# Reshaping a nanobody against a YetF domain-containing protein

The starting design is a nanobody that rests all three CDR loops against a YetF domain-containing protein from Bacillales.

Target sequence: MNPRHLSIETDYQGLPIAVIIEGKIQQKNLRFIHKDEKWLLEELQHKGFYHFNNIFYAAVSDKDHSLIIDTGNQNA

Starting nanobody: QVQLVEYGGGSVQAGGYLRLSCVASGSISSIYAMGWYRQAPGKERELVASIYRVDVIYYADSVKGRFTISRDNAKNTVYLQMNSLKPEDTAVYYCAADYNLNGNPQYWGQGTQVTVSS

Backbone model:
């Protein structure tokens, strides 16, 4: 099933779609979910993550389209 | 490689204004964000304002409503308009640029002094 095509119906078994890996925005994956860099940065900002917050990894949950965020130094 | 040069620092009385500019050269199309940091004597350097390449903007709470960051892509320049300046704004102001989101900025200017007297 294509998430873009089937947002109205889901038997959710999908894995999160990575949009930041090692601090680099994954443009191809953003396009796959019909989003762009501006959307991602605005979502991060709404969640309290700003420029230079050391964001190592982020993914979009296929189930509820929420961001899953891991900062590289937060566990210190 | 990116080089950053700051302009516009100086001395001003409280309530005054200054405009800083940061001219970037080199491989600037790969920069995710540019921003302004400041460091006062005896204090840690702090982020003041930043602008992403897609015009998402951040301000530190201490400067919201007083400072405005903007960009002129034709001149590869980022500006910081500083209004209603206070003595606590006294610091060396640094322009910075970053190619990713997982660490400190990759490139720094040499800094420009801003002094606000009572």
């Amino acid at each position: 099933m294509n998430p873009r095509h089937l947002s109205i119906e889901t038997d959710y078994q999908g894995l999160p779609i990575a949009v930041i890996i090692e601090g680099k925005i994954q443009q191809k994956n953003l396009r796959f979910i019909h989003k762009d860099e501006k959307w991602l940065l605005e979502e991060l900002q709404h969640k309290g993550f700003y420029h230079f917050n050391n964001i190592f990894y982020a993914a979009v949950s296929d189930k509820d389209h929420s961001l899953i965020i891991d900062t590289g130094n937060q566990n210190a | 490689q990116v080089q950053l040069v700051e302009y516009g620092g100086g001395s001003v009385q409280a309530g005054g204004y200054l405009r800083l500019s940061c001219v970037a050269s080199g491989s600037i199309s790969s920069i995710y964000a540019m921003g302004w940091y400041r460091q006062a004597p005896g204090k840690e350097r702090e982020l003041v304002a930043s602008i992403y390449r897609v015009d998402v903007i951040y301000y530190a709470d201490s400067v919201k409503g007083r400072f405005t960051i903007s960009r002129d892509n034709a001149k590869n320049t980022v500006y910081l308009q500083m209004n209603s300046l206070k003595p606590e704004d006294t610091a060396v102001y640094y322009c910075a640029a970053d190619y990713n989101l997982n660490g400190n900025p990759q490139y720094w200017g040499q800094g420009t002094q801003v002094t606000v007297s009572s």

Every structure and binding effect described here is computed, not measured. Numbering runs sequentially along each chain, without an antibody scheme.

CDR2 lies along the target's helical residues E37, K38, L41, E42 and Q45, while CDR1 touches target K24 and I25. In CDR3, binder L101 nestles against target I20, G23 and I25.

## Round 1: N100L

Q: What does N100L in CDR3 do to the starting design?

A: It is predicted to be harmful. Binder N100 rests against target G23 and K24, and with leucine the nanobody cannot be placed reliably. This loop may suit a small amide better than a hydrocarbon.

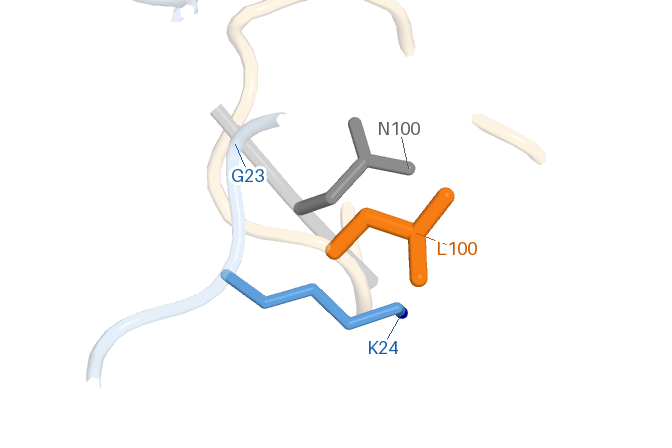
N100L overlaid on the earlier pose, with the old side chain gray, the new one orange, and target G23 and K24 blue. The close-ups each come from a single predicted structure, whose polar contacts are dashed; the description keeps to bonds found in a majority of the models.

## Round 2: S50D, Y58F, D98N

Q: How do S50D and Y58F in CDR2 fare with D98N in CDR3?

A: The modelled interface improves greatly. Serine had no stable partner, whereas binder D50 hydrogen-bonds to target Y50 and H51, plausibly because a carboxylate accepts such bonds well. Binder F58 keeps target Y50 and adds target F52, while binder residue 98 moves from that phenylalanine to target H51. No replacement can be credited alone; all three are carried forward.

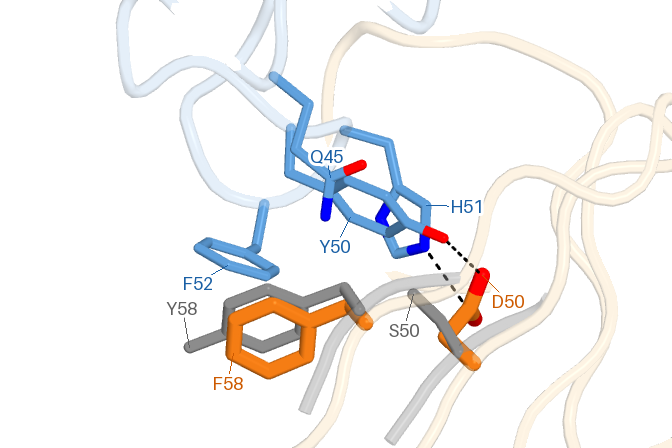
S50D and Y58F beside target Y50, H51 and F52.

## Round 3: D50T, V54T, N100T

Q: What if the best design so far takes D50T, V54T and N100T?

A: The modelled interface deteriorates sharply, leaving no dependable pose. Threonine lacks the carboxylate that binder D50 offers target Y50 and H51, but the other replacements, facing target E37, K38, G23 and K24, may share the blame.

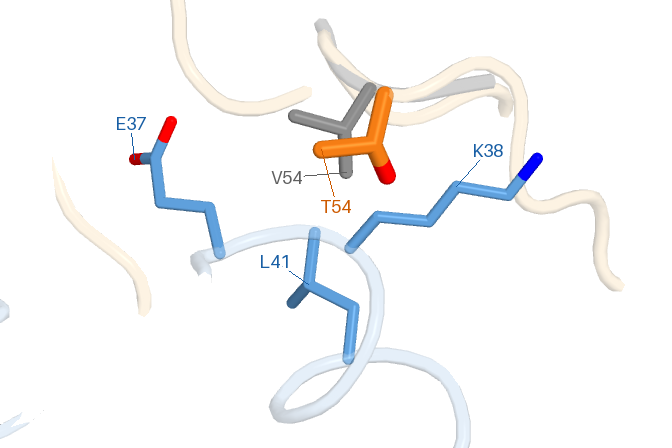
V54T beside target E37, K38 and L41.

## Round 4: N100L

Q: How does N100L fare with the round 2 replacements present?

A: It is predicted to be very harmful. The asparagine still lies against target G23 and K24, and leucine again leaves the pose uncertain.

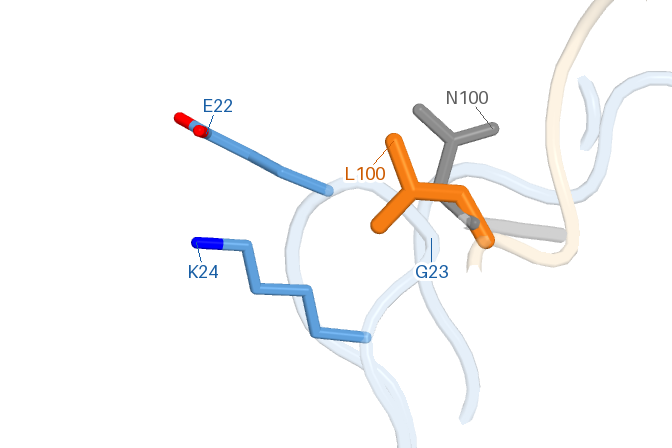
N100L near target E22, G23 and K24.

## Round 5: Y32Q, I51S, V54W

Q: What follows from Y32Q in CDR1 with I51S and V54W in CDR2?

A: Severe harm is predicted, with no trustworthy placement. Previously, binder Y32 met target K24 and I25, binder I51 grazed target Y50, and binder V54 met target E37 and K38. Tryptophan might crowd that helix, or serine might loosen the nanobody's own packing.

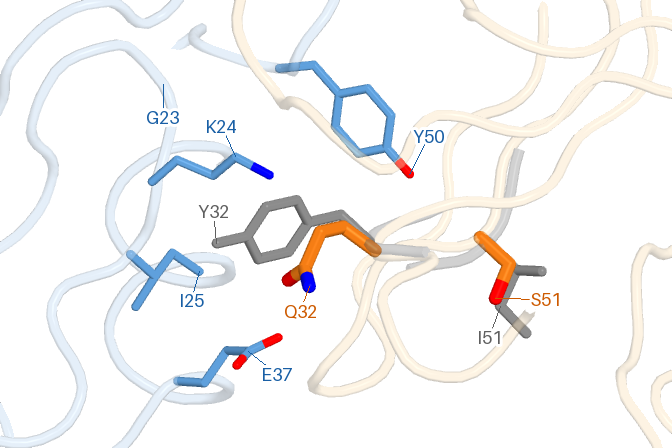
Y32Q and I51S overlaid on the earlier pose, near target K24, I25 and Y50.

## Round 6: R53K, F58Y, Y99S

Q: How do R53K and F58Y in CDR2 combine with Y99S in CDR3?

A: The modelled interface deteriorates badly, and the pose is unresolved. Binder R53 had a salt bridge to target E37, binder F58 touched target Y50 and F52, and binder Y99's backbone bonded to target K24. Lysine's shorter reach is one possible cause.

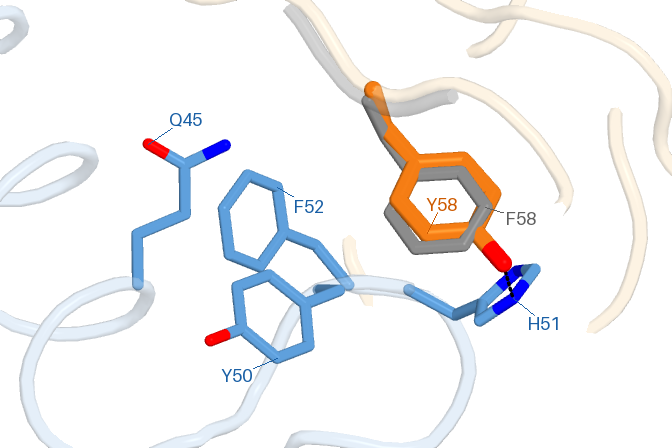
F58Y beside target Y50, H51 and F52.

## Round 7: Y52S, Y99D, N100E

Q: What about Y52S in CDR2 with Y99D and N100E in CDR3?

A: The combination is predicted to be harmful. Binder Y52 spanned target L41, Y50 and H51, but serine only brushes L41. Binder D99 keeps the backbone bond to target K24, and binder E100 retains K24 but loses target G23. The missing ring may leave a gap.

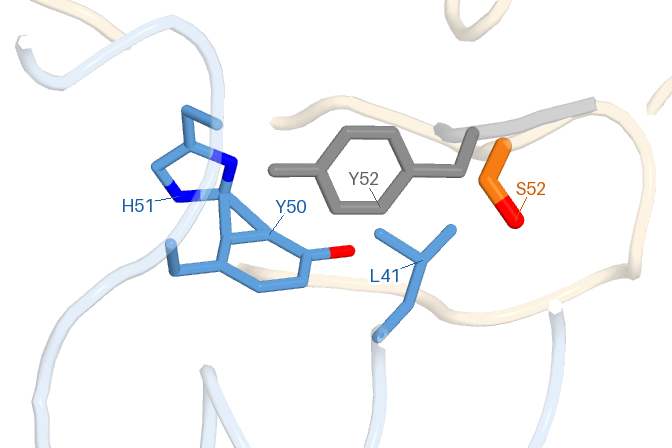
Y52S beside target L41, Y50 and H51.

## Round 8: V56F, F58Y, N102S

Q: What do V56F and F58Y in CDR2 do alongside N102S in CDR3?

A: The modelled interface deteriorates greatly. Binder F56 adds target Q45 and F52, yet binder Y58 trades target F52 for H51, and binder S102 loses target N54. Hydrogen bonds from binder D50 to target Y50 and binder Y52 to target H51 vanish, perhaps outweighing the added packing.

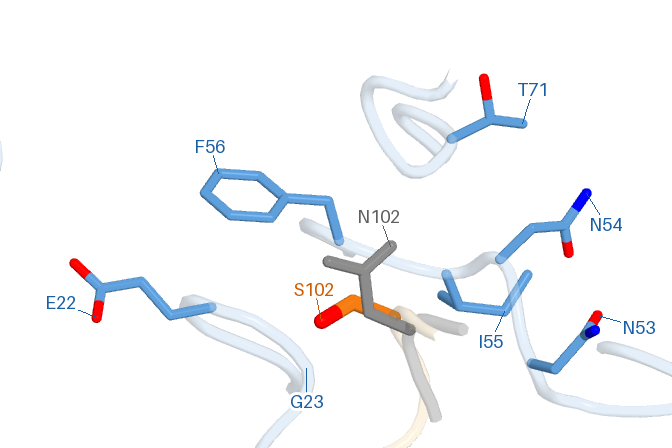
N102S near target N54 and F56.

## Round 9: N102S

Q: What does N102S do alone?

A: It is predicted to be very harmful. Serine keeps target F56 but loses target N54, and binder D50 loses packing and a hydrogen bond with target Y50. This suggests that a small CDR3 change can alter how CDR2 sits.

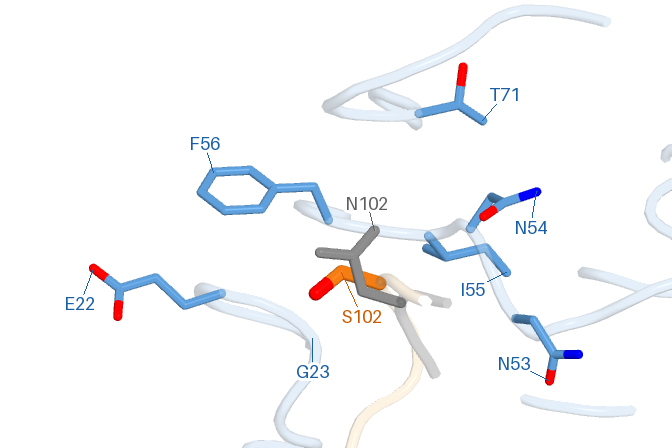
N102S near target E22, N54 and F56.

## Round 10: R53K, V56F, N102T

Q: How does the design respond to R53K, V56F and N102T?

A: Its modelled interface deteriorates severely. The original residues met target E37, L41 and E42 from CDR2, and target N54 and F56 from CDR3. With no reliable new pose, contacts cannot identify the cause.

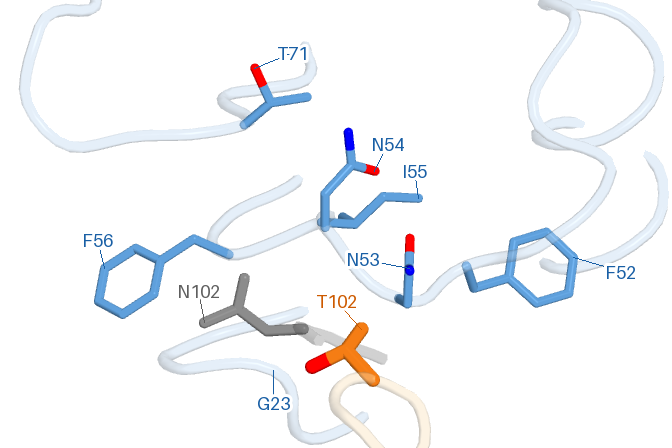
N102T near target N54, I55 and F56.

## Round 11: D50E, F58Y, N98S

Q: What comes of D50E, F58Y and N98S?

A: Great harm is predicted. Binder E50 bonds to target H51 but no longer to target Y50, perhaps because glutamate is too long. Binder Y58 loses target F52, and binder S98 has no lasting contact where asparagine touched target H51.

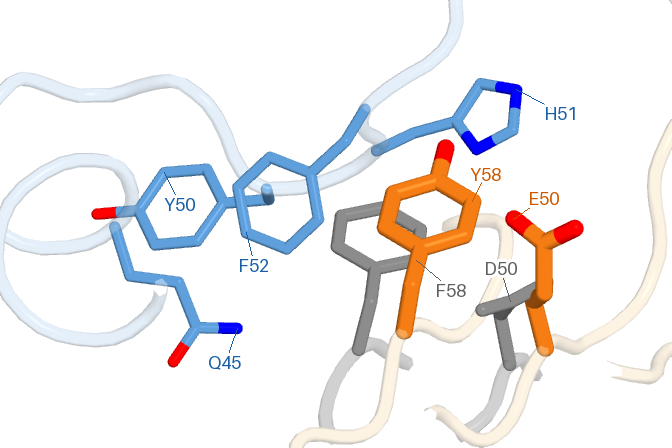
F58Y and D50E beside target Y50, H51 and F52.

## Round 12: Y32L

Q: What does Y32L do in CDR1?

A: It is predicted to be helpful and is carried forward. Leucine keeps hydrophobic contact with target I25, giving up target K24 and the hydrogen bond to I25's backbone. Binder N102 leaves target N54 and F56 to bond with target E22's backbone. A compact side chain may let the loops settle better, though the contacts do not clearly explain the gain.

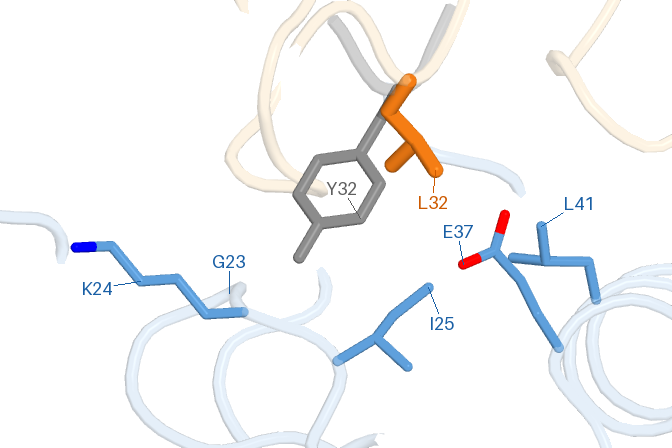
Y32L beside target K24 and I25.

## Round 13: N100L

Q: With binder L32 in place, what does N100L do?

A: The modelled interface deteriorates sharply. The asparagine only skims target G23, K24 and H51, yet with leucine the pose shifts. Leucine finds no steady partner, and binder N102 and G103 lose their bonds to target E22 and H51, respectively. Asparagine may help shape CDR3.

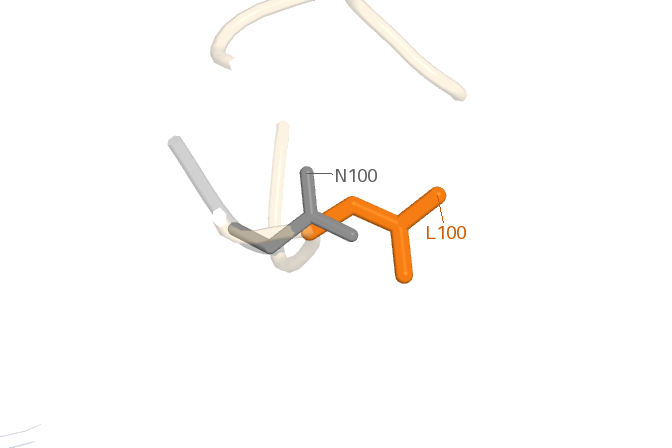
N100L, with the old binder overlaid on the new pose.

## Round 14: N100L, N102S, Q106E

Q: How does CDR3 take N100L, N102S and Q106E together?

A: They are predicted to be very harmful, and no clear pose emerges. Binder N102 had bonded to target E22, while binder Q106 had no stable contact. The first two replacements each did harm alone, so Q106E's effect is unknown.

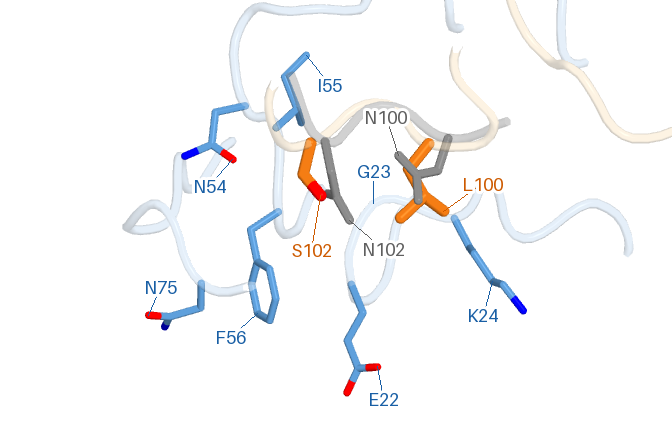
N102S and N100L near target E22, G23 and K24.

## Round 15: D50S, F58Y, N98D

Q: What happens when D50S, F58Y and N98D restore the starting residues?

A: The modelled interface deteriorates greatly, and placement becomes unreliable. Even with binder L32, the design appears to depend on this trio's contacts with target Y50, H51 and F52.

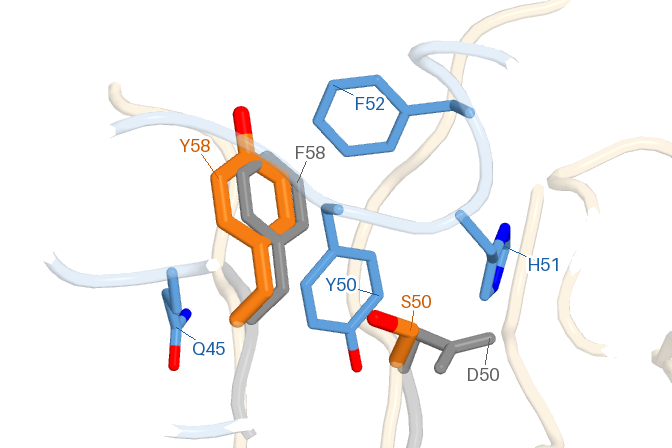
F58Y and D50S overlaid on the earlier pose, beside target Y50, H51 and F52.

## Round 16: L101N

Q: What is the effect of L101N in CDR3?

A: Severe harm is predicted, without a credible pose. Leucine sat among target I20, G23, I25, L41 and H51. Asparagine is similar in size but probably too polar for this largely hydrophobic pocket.

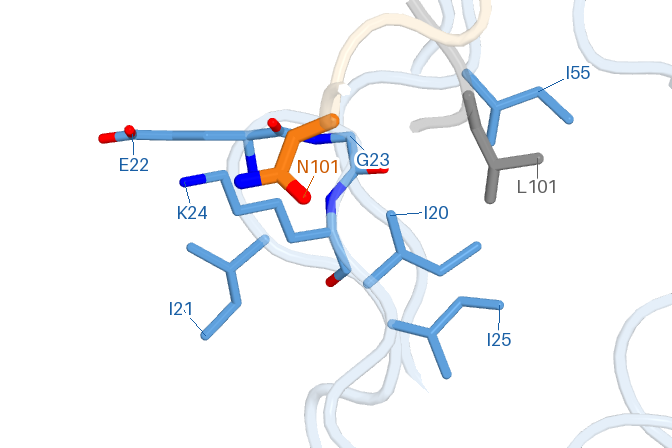
L101N overlaid on the earlier pose, near target I20, G23 and I25.

## Round 17: L101F

Q: And what is the effect of L101F?

A: The modelled interface deteriorates badly. Phenylalanine keeps leucine's contacts and also touches target L44 and I55. However, binder D50 and G103 lose hydrogen bonds to target Y50 and H51, respectively, and binder F58 loses target F52. The larger ring may wedge these surfaces apart.

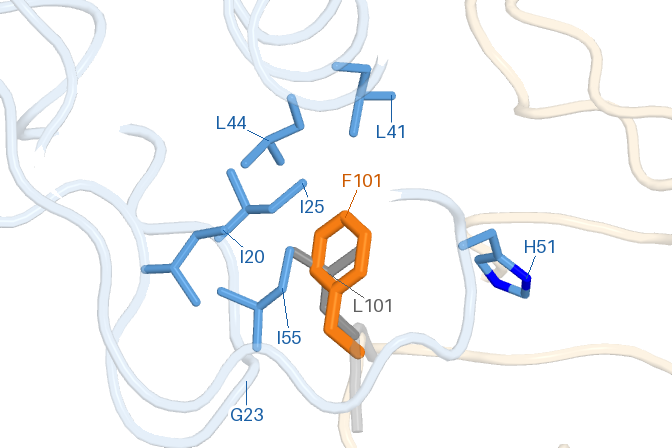
L101F among target I20, I25, L41, L44 and I55.

## Round 18: L32Y, N100T, N102S

Q: How do L32Y, N100T and N102S fare?

A: They are predicted to be very harmful. Binder Y32 regains its earlier contacts, binder T100 meets target G23 and K24, and binder S102 trades target E22 for N54 and F56. Binder D50, however, loses its hold on target Y50, which may matter more.

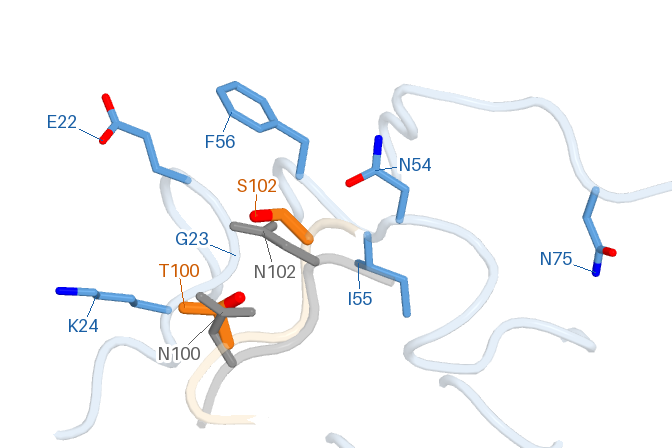
N102S and N100T near target G23, K24, N54 and F56.

## Round 19: Y99L

Q: What does Y99L do in CDR3?

A: It is predicted to be harmless but brings no clear gain, so tyrosine stays. Neither residue keeps steady contact with the target, which probably explains the tolerance.

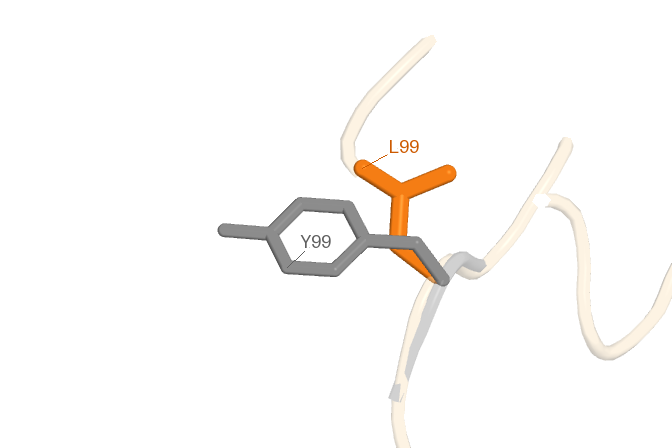
Y99L in close-up.

## The design with Y32L, S50D, Y58F and D98N

The overall best design comes from round 12. Its interface is confidently predicted and greatly improved over the start.

Final nanobody: QVQLVEYGGGSVQAGGYLRLSCVASGSISSILAMGWYRQAPGKERELVADIYRVDVIFYADSVKGRFTISRDNAKNTVYLQMNSLKPEDTAVYYCAANYNLNGNPQYWGQGTQVTVSS

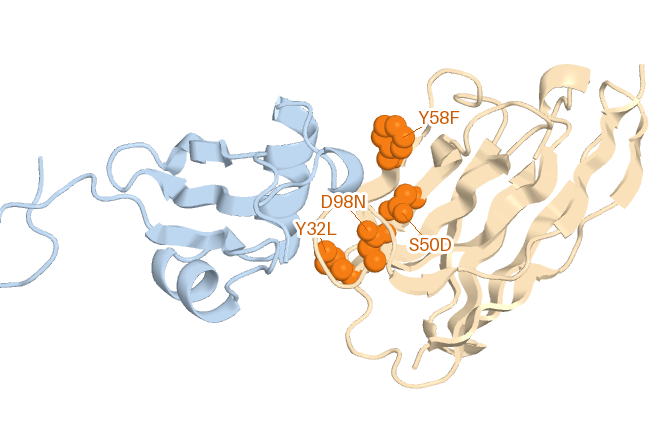
The final complex, with the target pale blue, the binder pale orange and the replaced side chains as orange spheres.

## What this target wants

The predictions favor a medium-sized hydrophobic side chain in the pocket around target I20, I25 and L41, supplied by binder L101, with leucine at binder 32 alongside. Against target Y50, H51 and F52, they favor the binder's combination of short, acidic D50, aromatic Y52 and F58, and neutral N98. Binder R53, V54 and V56 provide a salt bridge and small hydrophobic contacts along the target helix, though none is tested alone.

The predictions also favor keeping asparagine at binder 100 and 102, and avoiding leucine at 100, serine at 102, and a polar or bulkier residue at 101. They disfavor extra packing that comes at the cost of hydrogen bonds to target Y50 and H51.